Target, Late competence development protein: MIKNYMEVIVDDLFPTIIDEYMDICKCDKCIDDIKAIALNNLEPIYVVSEKGNMYAKSNELNVQFRTDVIKELTEAIEIVSQNPRH

Starting binder, a nanobody: QLQLVESGGGLVQAGGSMRLSCAASGSSILLLMGWHRQAPGKQRELVAAIFGKLPLYDDSVKGRFTISRDNTKNTVYLQMNSLKVEDTAVYYCARLGLFHSGSIDYWGQGTQVTVSS

Here is the predicted structure of the unmutated complex.
Amino acid sequence: MIKNYMEVIVDDLFPTIIDEYMDICKCDKCIDDIKAIALNNLEPIYVVSEKGNMYAKSNELNVQFRTDVIKELTEAIEIVSQNPRH
Amino acid sequence: QLQLVESGGGLVQAGGSMRLSCAASGSSILLLMGWHRQAPGKQRELVAAIFGKLPLYDDSVKGRFTISRDNTKNTVYLQMNSLKVEDTAVYYCARLGLFHSGSIDYWGQGTQVTVSS
Repeated sequence: MIKNYMEVIVDDLFPTIIDEYMDICKCDKCIDDIKAIALNNLEPIYVVSEKGNMYAKSNELNVQFRTDVIKELTEAIEIVSQNPRH
Repeated sequence: QLQLVESGGGLVQAGGSMRLSCAASGSSILLLMGWHRQAPGKQRELVAAIFGKLPLYDDSVKGRFTISRDNTKNTVYLQMNSLKVEDTAVYYCARLGLFHSGSIDYWGQGTQVTVSS
């Protein structure tokens, strides 16, 4: 089954990132909006094999790559926190 | 206006240690701060970043360098241990901006680190 490994990376980082924001809405709808915005601005990593998962994990270790994911998550948080849809 | 000033660079023998400081003035440091370096003839590369309390390191420095922050002093640090000749570069502190919000990165002037054999 094909899978976007970027979703795994975002889900792994999200608790750490969101905990730095104290005065924002963290309801399920806002969280979903944040993740959707971030994922739509991140390059997908489609994988279909165990070998593909190992390559994706190697890219995850790159400090610039992890920093770039954090920047997109931060941007998404700022967008949603200013304009919550609930 | 935010200004970042690096200090602590200089000449050190291989195997030695050095601590870089990055003092911010005019504005607070953001949650995401970074140290970059640029060796002669090479592009500037991210060495370490810190998001809140979460440090991130390039593999080439992991275990040897430690990034930290002191928000009360508005300062970010880079402790560099077990230095190698390959660590020779100009080190830049940065307050990293967001990709799509129109924010820009803010950079210090750089501090030279030279590691002699």

The site is mostly helical. The binder's CDR1 and CDR2 loops meet the target around I17–Y21 and V63–K71, its framework residue L46 lies against target V63, Q64 and T67, and its CDR3 reaches target K71, T74 and E75. Residues are numbered sequentially along each chain, not by an antibody scheme, and every swap is in the binder. All structures and binding outcomes here come from computation, not experiment.

## Trial 1: G52R

Problem: Is G52R a predicted improvement or a regression over the start?

Solution: A large regression. G52 in CDR2 only grazes target E20, and with arginine no reliable bound arrangement emerges. There may be too little room for a long side chain.

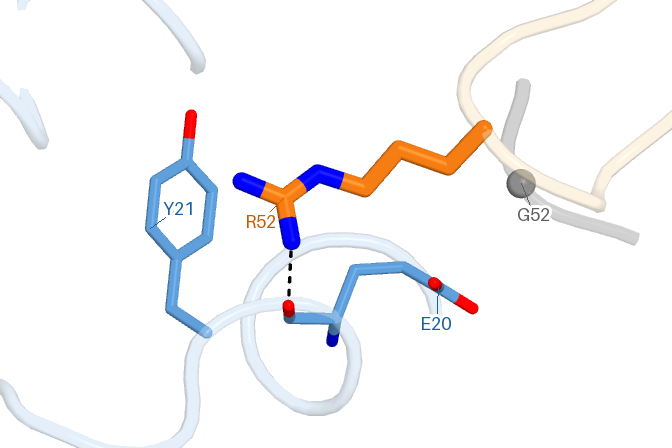
G52R beside target E20 and Y21, with the old residue gray, the new one orange and the target's residues blue. The close-ups each come from a single predicted structure, whose polar contacts are dashed; the text follows the consensus of the predictions, so the two can differ.

## Trial 2: L31S

Problem: True or false: L31S strengthens predicted binding.

Solution: False; it is essentially unchanged, and the start stays. Serine gives up this CDR1 leucine's packing against target E20 and Y21. Other shifts may balance the loss: binder K53 gains a backbone hydrogen bond to target E20 and binder L98 meets target K71, although binder K62 nears the like-charged target R66.

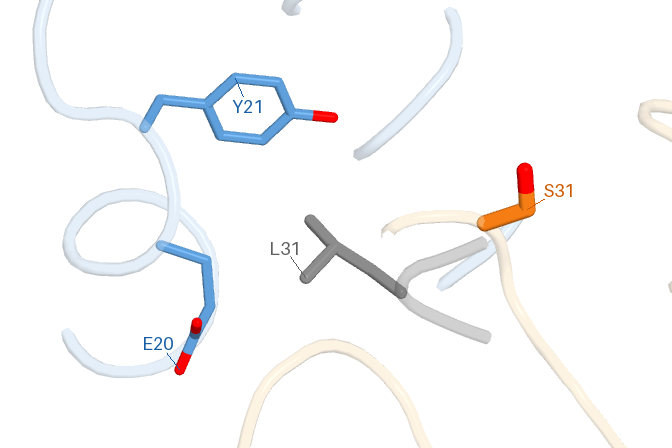
L31S beside target E20 and Y21.

## Trial 3: D58L

Problem: Does D58L improve modelled recognition of the target?

Solution: No; recognition is about the same, so D58 stays. Aspartate and leucine both rest against target V63, suggesting that this CDR2 contact gains little from being more hydrophobic.

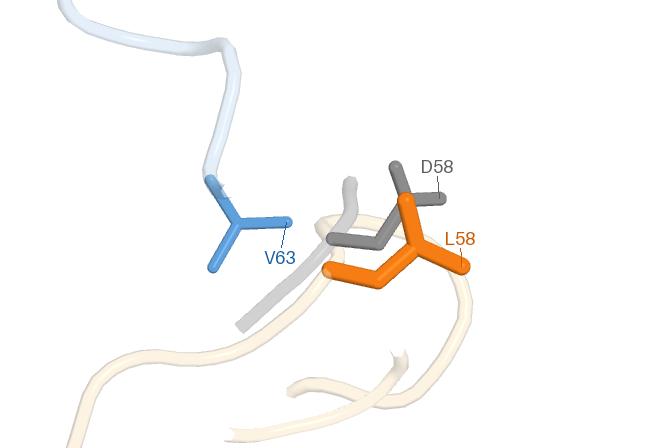
D58L beside target V63.

## Trial 4: L56P and D58P

Problem: Are L56P and D58P together bad news for predicted binding?

Solution: Yes, very bad news. Binder L56 and D58 lie against target R66 and V63 respectively, but the variant cannot be placed with confidence. Proline restricts the backbone and removes its amide hydrogen, so either swap could distort CDR2.

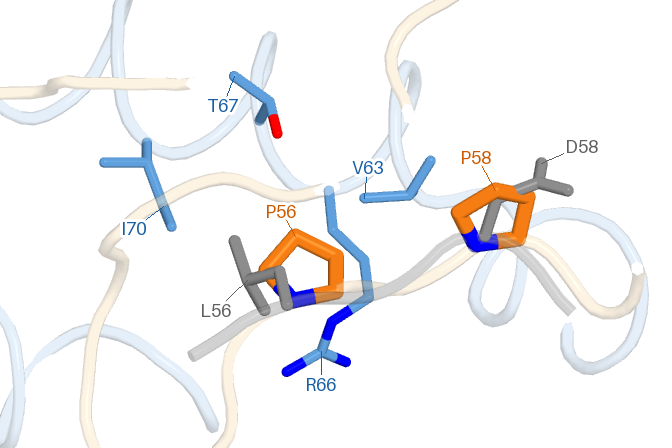
L56P and D58P overlaid on the earlier pose, with target V63, R66, T67 and I70.

## Trial 5: S28I

Problem: For computed binding, is S28I an improvement or a regression?

Solution: An improvement, and the new running best. Neither side chain holds a lasting contact with the target, so isoleucine may act by reshaping CDR1. Binder L30 now meets target E20 and Y21, binder F51 gains target Y21, and binder L31 leaves target E20.

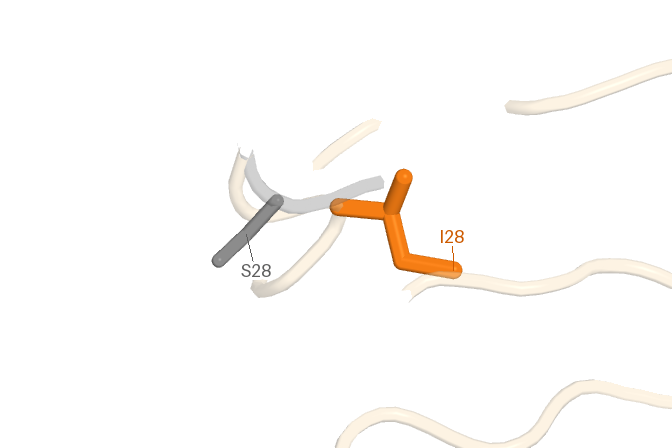
S28I, with no target residue near enough to draw.

## Trial 6: G52R

Problem: True or false: with I28 in the binder, G52R strengthens predicted binding.

Solution: False; it gets much weaker. Glycine still just brushes target E20, and arginine again leaves no dependable pose. The CDR1 swap apparently does nothing to accommodate it.

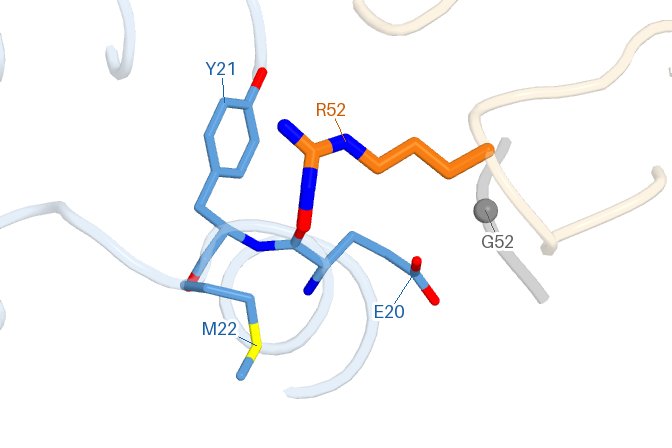
G52R beside target E20, Y21 and M22.

## Trial 7: L56T and D58Y

Problem: Do L56T and D58Y improve predicted recognition?

Solution: No, it worsens. Binder L56 packs against target R66, T67 and I70; threonine keeps only R66, adding a hydrogen bond to it. Tyrosine retains the contact with target V63, and binder L54 gains target L13, I17 and I70. Lost hydrophobic packing at binder position 56 may outweigh the gains, but neither swap is isolated.

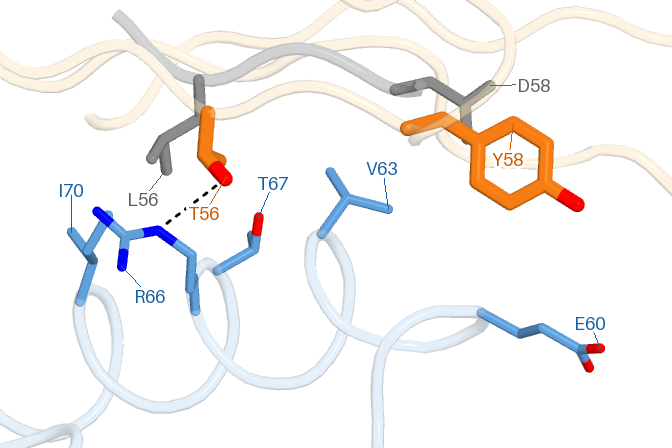
L56T and D58Y beside target V63, R66, T67 and I70.

## Trial 8: Y57K

Problem: May I ask whether Y57K is bad news for modelled binding?

Solution: It is, by a wide margin. Binder Y57 hardly touches target V63, yet lysine leaves the complex uncertain. That light contact explains little; the ring may instead support the nanobody's own structure.

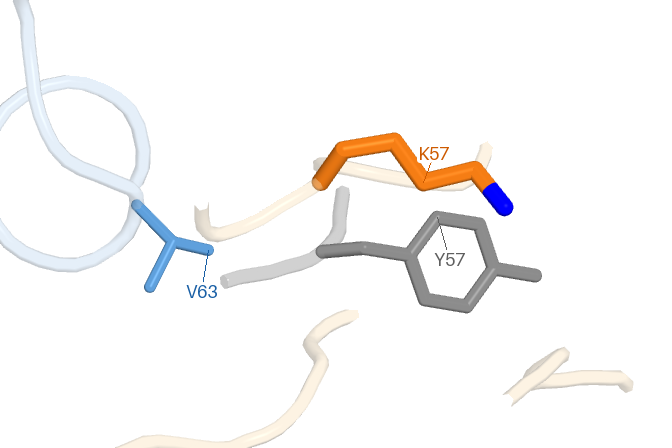
Y57K overlaid on the earlier pose, with target V63.

## Trial 9: K53D

Problem: Is K53D a predicted improvement or a regression over the running best?

Solution: Neither; it performs on par and is not kept. Binder K53 has a backbone hydrogen bond to target E20, whereas aspartate puts a negative charge near that glutamate. The contacts do not explain why this costs so little.

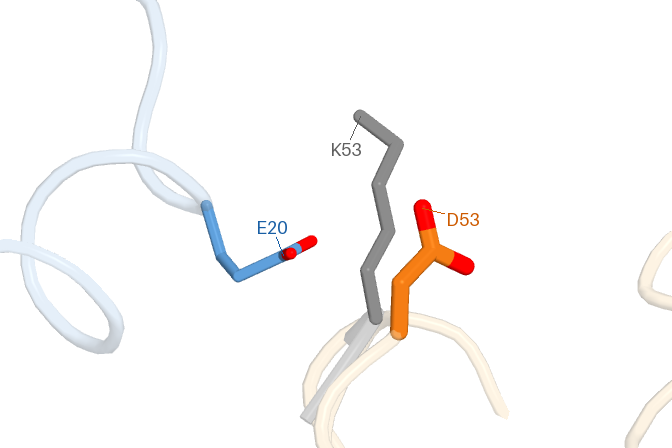
K53D beside target E20.

## Trial 10: L32Y

Problem: True or false: L32Y is expected to strengthen binding.

Solution: False; predicted binding gets far weaker. L32 in CDR1 nestles against target T67, I70 and K71, and the tyrosine variant finds no convincing placement. Its larger, polar-tipped ring probably does not fit against this helix.

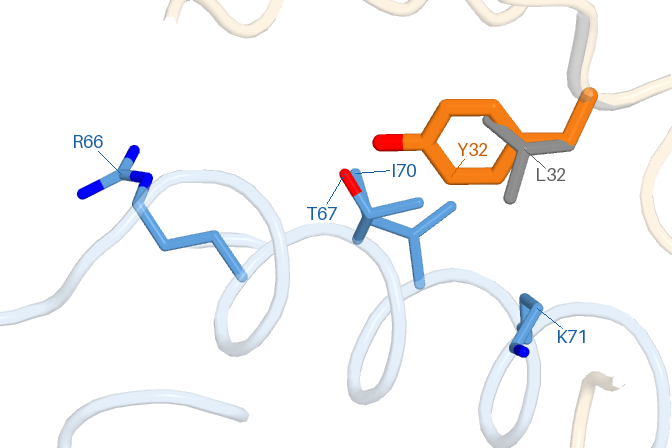
L32Y overlaid on the earlier pose, with target T67, I70 and K71.

## Trial 11: L98Y

Problem: Does L98Y confer better computed recognition?

Solution: No; it is essentially unaffected, so L98 stays. This CDR3 leucine skims target E75, while tyrosine packs against it. A ring beside a charged side chain seems to add little.

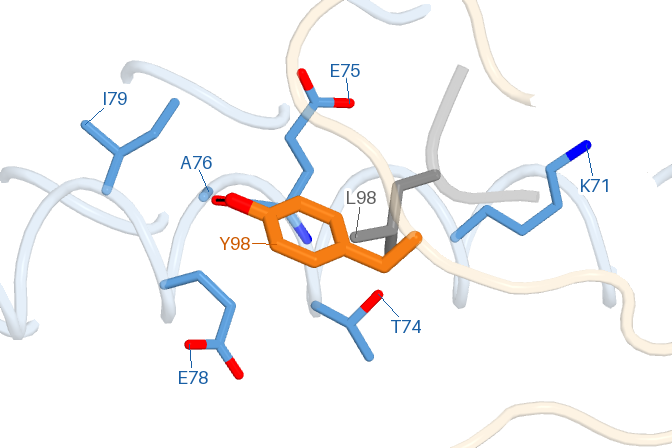
L98Y beside target T74, E75 and E78.

## Trial 12: L56V

Problem: Is L56V bad news for predicted binding?

Solution: No, it is good news, and becomes the running best. Valine keeps leucine's contacts with target R66 and I70 and trades target T67 for V63. Binder L54 also gains target I17 and I70. A shorter side chain that remains hydrophobic may let CDR2 settle more snugly.

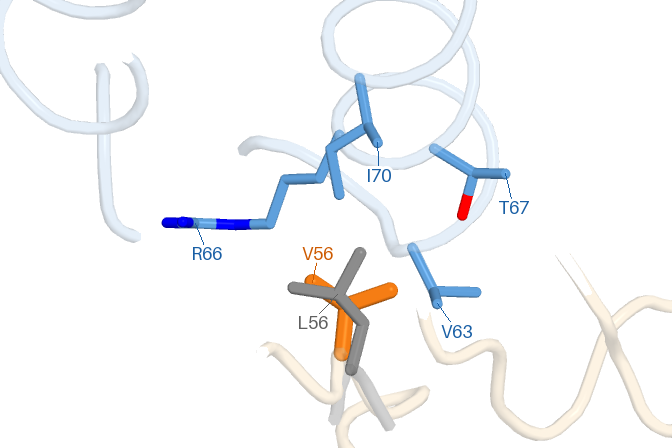
L56V beside target V63, R66, T67 and I70.

## Trial 13: K53Y

Problem: In modelled binding, is K53Y an improvement or a regression?

Solution: A regression. Lysine and tyrosine both give a backbone hydrogen bond to target E20, so the contacts leave the decline unexplained.

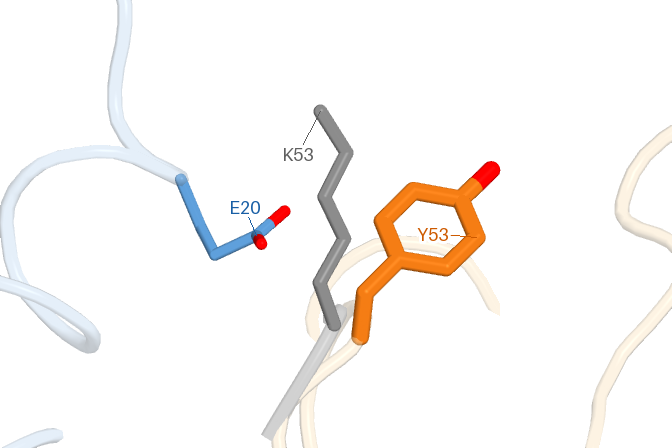
K53Y beside target E20.

## Trial 14: L96F

Problem: True or false: L96F strengthens predicted binding.

Solution: True, and the swap joins the running best. L96 in CDR3 scarcely reaches target T67, whereas phenylalanine rests against it. The larger ring plausibly fills space that leucine leaves empty.

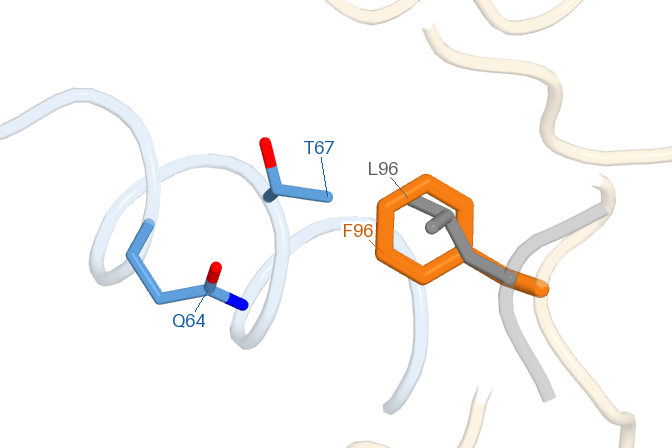
L96F beside target Q64 and T67.

## Trial 15: F51N

Problem: Does F51N improve predicted recognition?

Solution: No, it worsens sharply. F51 in CDR2 bridges two stretches of the target, touching I17, E20 and Y21 on one and I70 and T74 on the other. Asparagine yields no trustworthy pose, probably because a small polar amide cannot replace that broad hydrophobic surface.

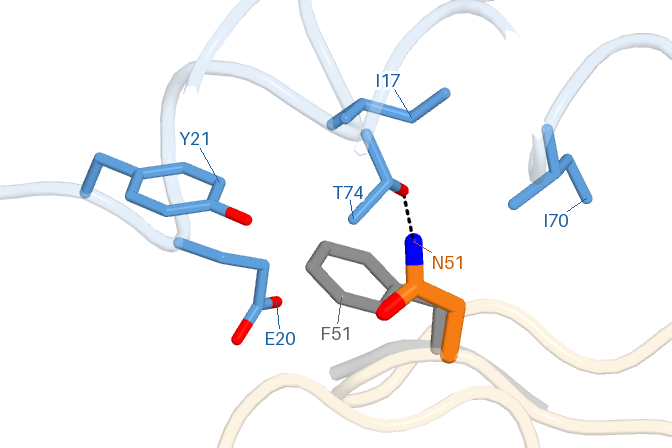
F51N among target I17, E20, Y21, I70 and T74.

## Trial 16: V56L

Problem: Would V56L be bad news for computed binding?

Solution: Yes, so V56 stays. Leucine keeps target I70 but touches R66 instead of V63, and binder L54 loses target I17 and I70. This mirrors trial 12 and supports the idea that leucine holds its neighbor away from the target.

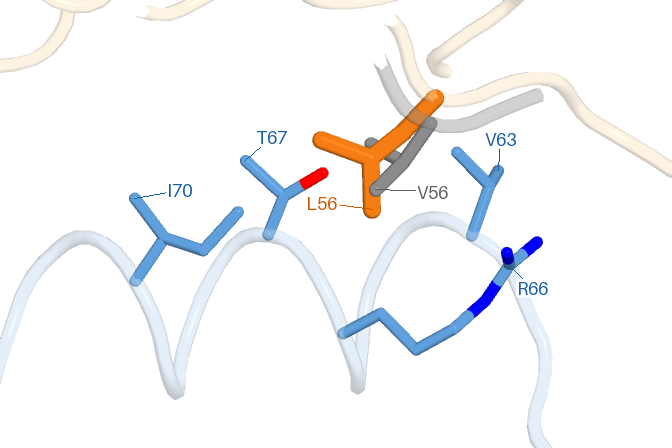
V56L beside target V63, R66, T67 and I70.

## Trial 17: F99R and I104Y

Problem: Are F99R and I104Y together a predicted improvement or a regression?

Solution: An improvement, and both enter the running best. In CDR3, arginine keeps phenylalanine's packing and backbone hydrogen bond with target E75, loses target I79, and adds a salt bridge to target E72. Binder H100 gains a hydrogen bond to target E75 and packing against E78 and I79. Binder position 104 makes no stable target contact either way. Positive charge plausibly suits this acidic patch, but the credit cannot be divided between the swaps.

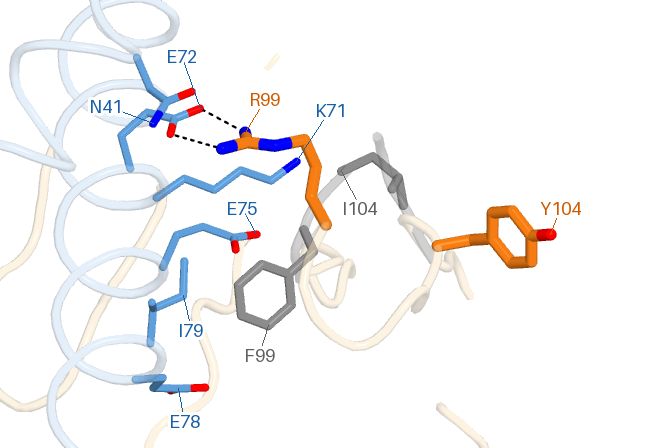
F99R and I104Y with target E72, E75, E78 and I79.

## Trial 18: L98I

Problem: True or false: L98I strengthens modelled binding.

Solution: False; it is about the same, and L98 stays. Leucine's packing against target E75 gives way to glancing contacts with E75 and E78, and binder G97 loses its backbone hydrogen bond to target K71. This part of CDR3 appears to tolerate some rearrangement.

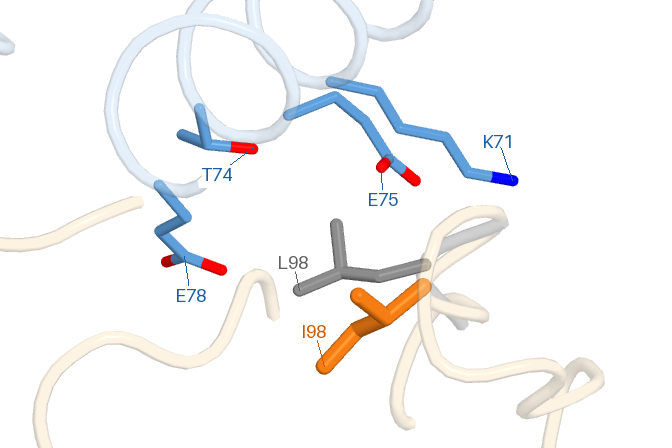
L98I beside target K71, T74, E75 and E78.

## Trial 19: G52H

Problem: Does G52H confer better predicted recognition?

Solution: No, it is far worse. Where glycine only grazes target E20, histidine packs and hydrogen-bonds with it. Binder A49 and H100 gain packing against target T67 and E75 respectively, but binder K53 loses its backbone hydrogen bond to target E20. Together with the arginine results, this suggests that the loop needs glycine's small size or backbone freedom.

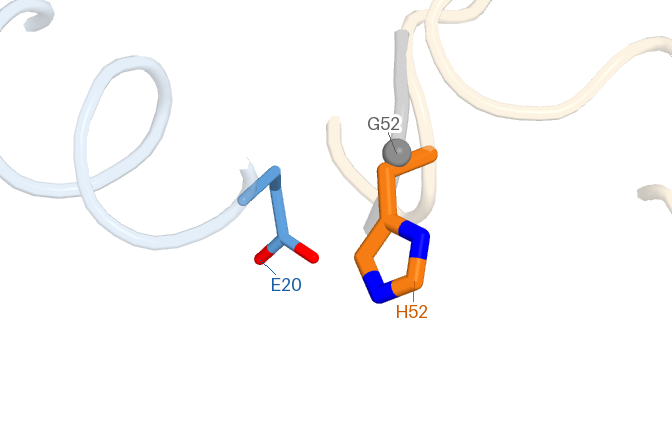
G52H beside target E20.

## The overall best

The best design carries S28I, L56V, L96F, F99R and I104Y. It is predicted to bind far better than the start, with a confidently modelled interface.

Final sequence: QLQLVESGGGLVQAGGSMRLSCAASGSIILLLMGWHRQAPGKQRELVAAIFGKLPVYDDSVKGRFTISRDNTKNTVYLQMNSLKVEDTAVYYCARFGLRHSGSYDYWGQGTQVTVSS

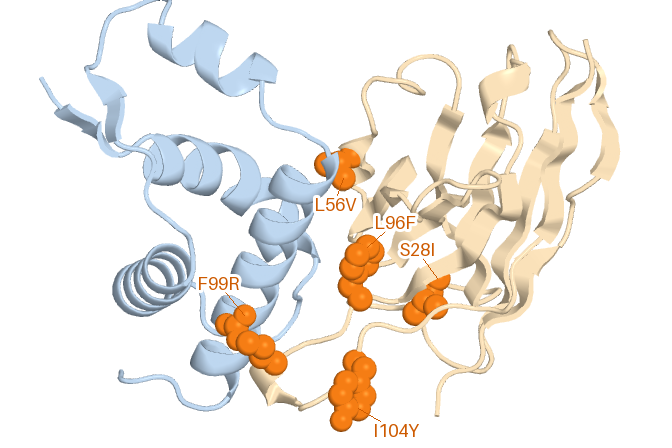
The final complex, with the target pale blue, the binder pale orange and side chains that differ from the start as orange spheres.

## What this target wants

The predictions favor a closely fitted hydrophobic center: binder L32, F51, L54 and V56 around target I70, with binder L46 and F96 against target T67. Size matters locally, with phenylalanine favored at binder positions 51 and 96, leucine over tyrosine at 32, and valine over leucine at 56. Binder I28 seems to help indirectly.

Polar contacts complete the favored interface. Binder D105 pairs with target K71, binder H100 hydrogen-bonds to target E75 and E78, and binder R99, tested only alongside Y104, pairs with target E72.

In the binder, the predictions argue against bulky replacements for G52, asparagine at 51, tyrosine at 53, lysine at 57, and the pairs L56P with D58P and L56T with D58Y. The single swaps tried at 31, 58 and 98 make little difference, and extra contacts alone do not ensure better predicted binding.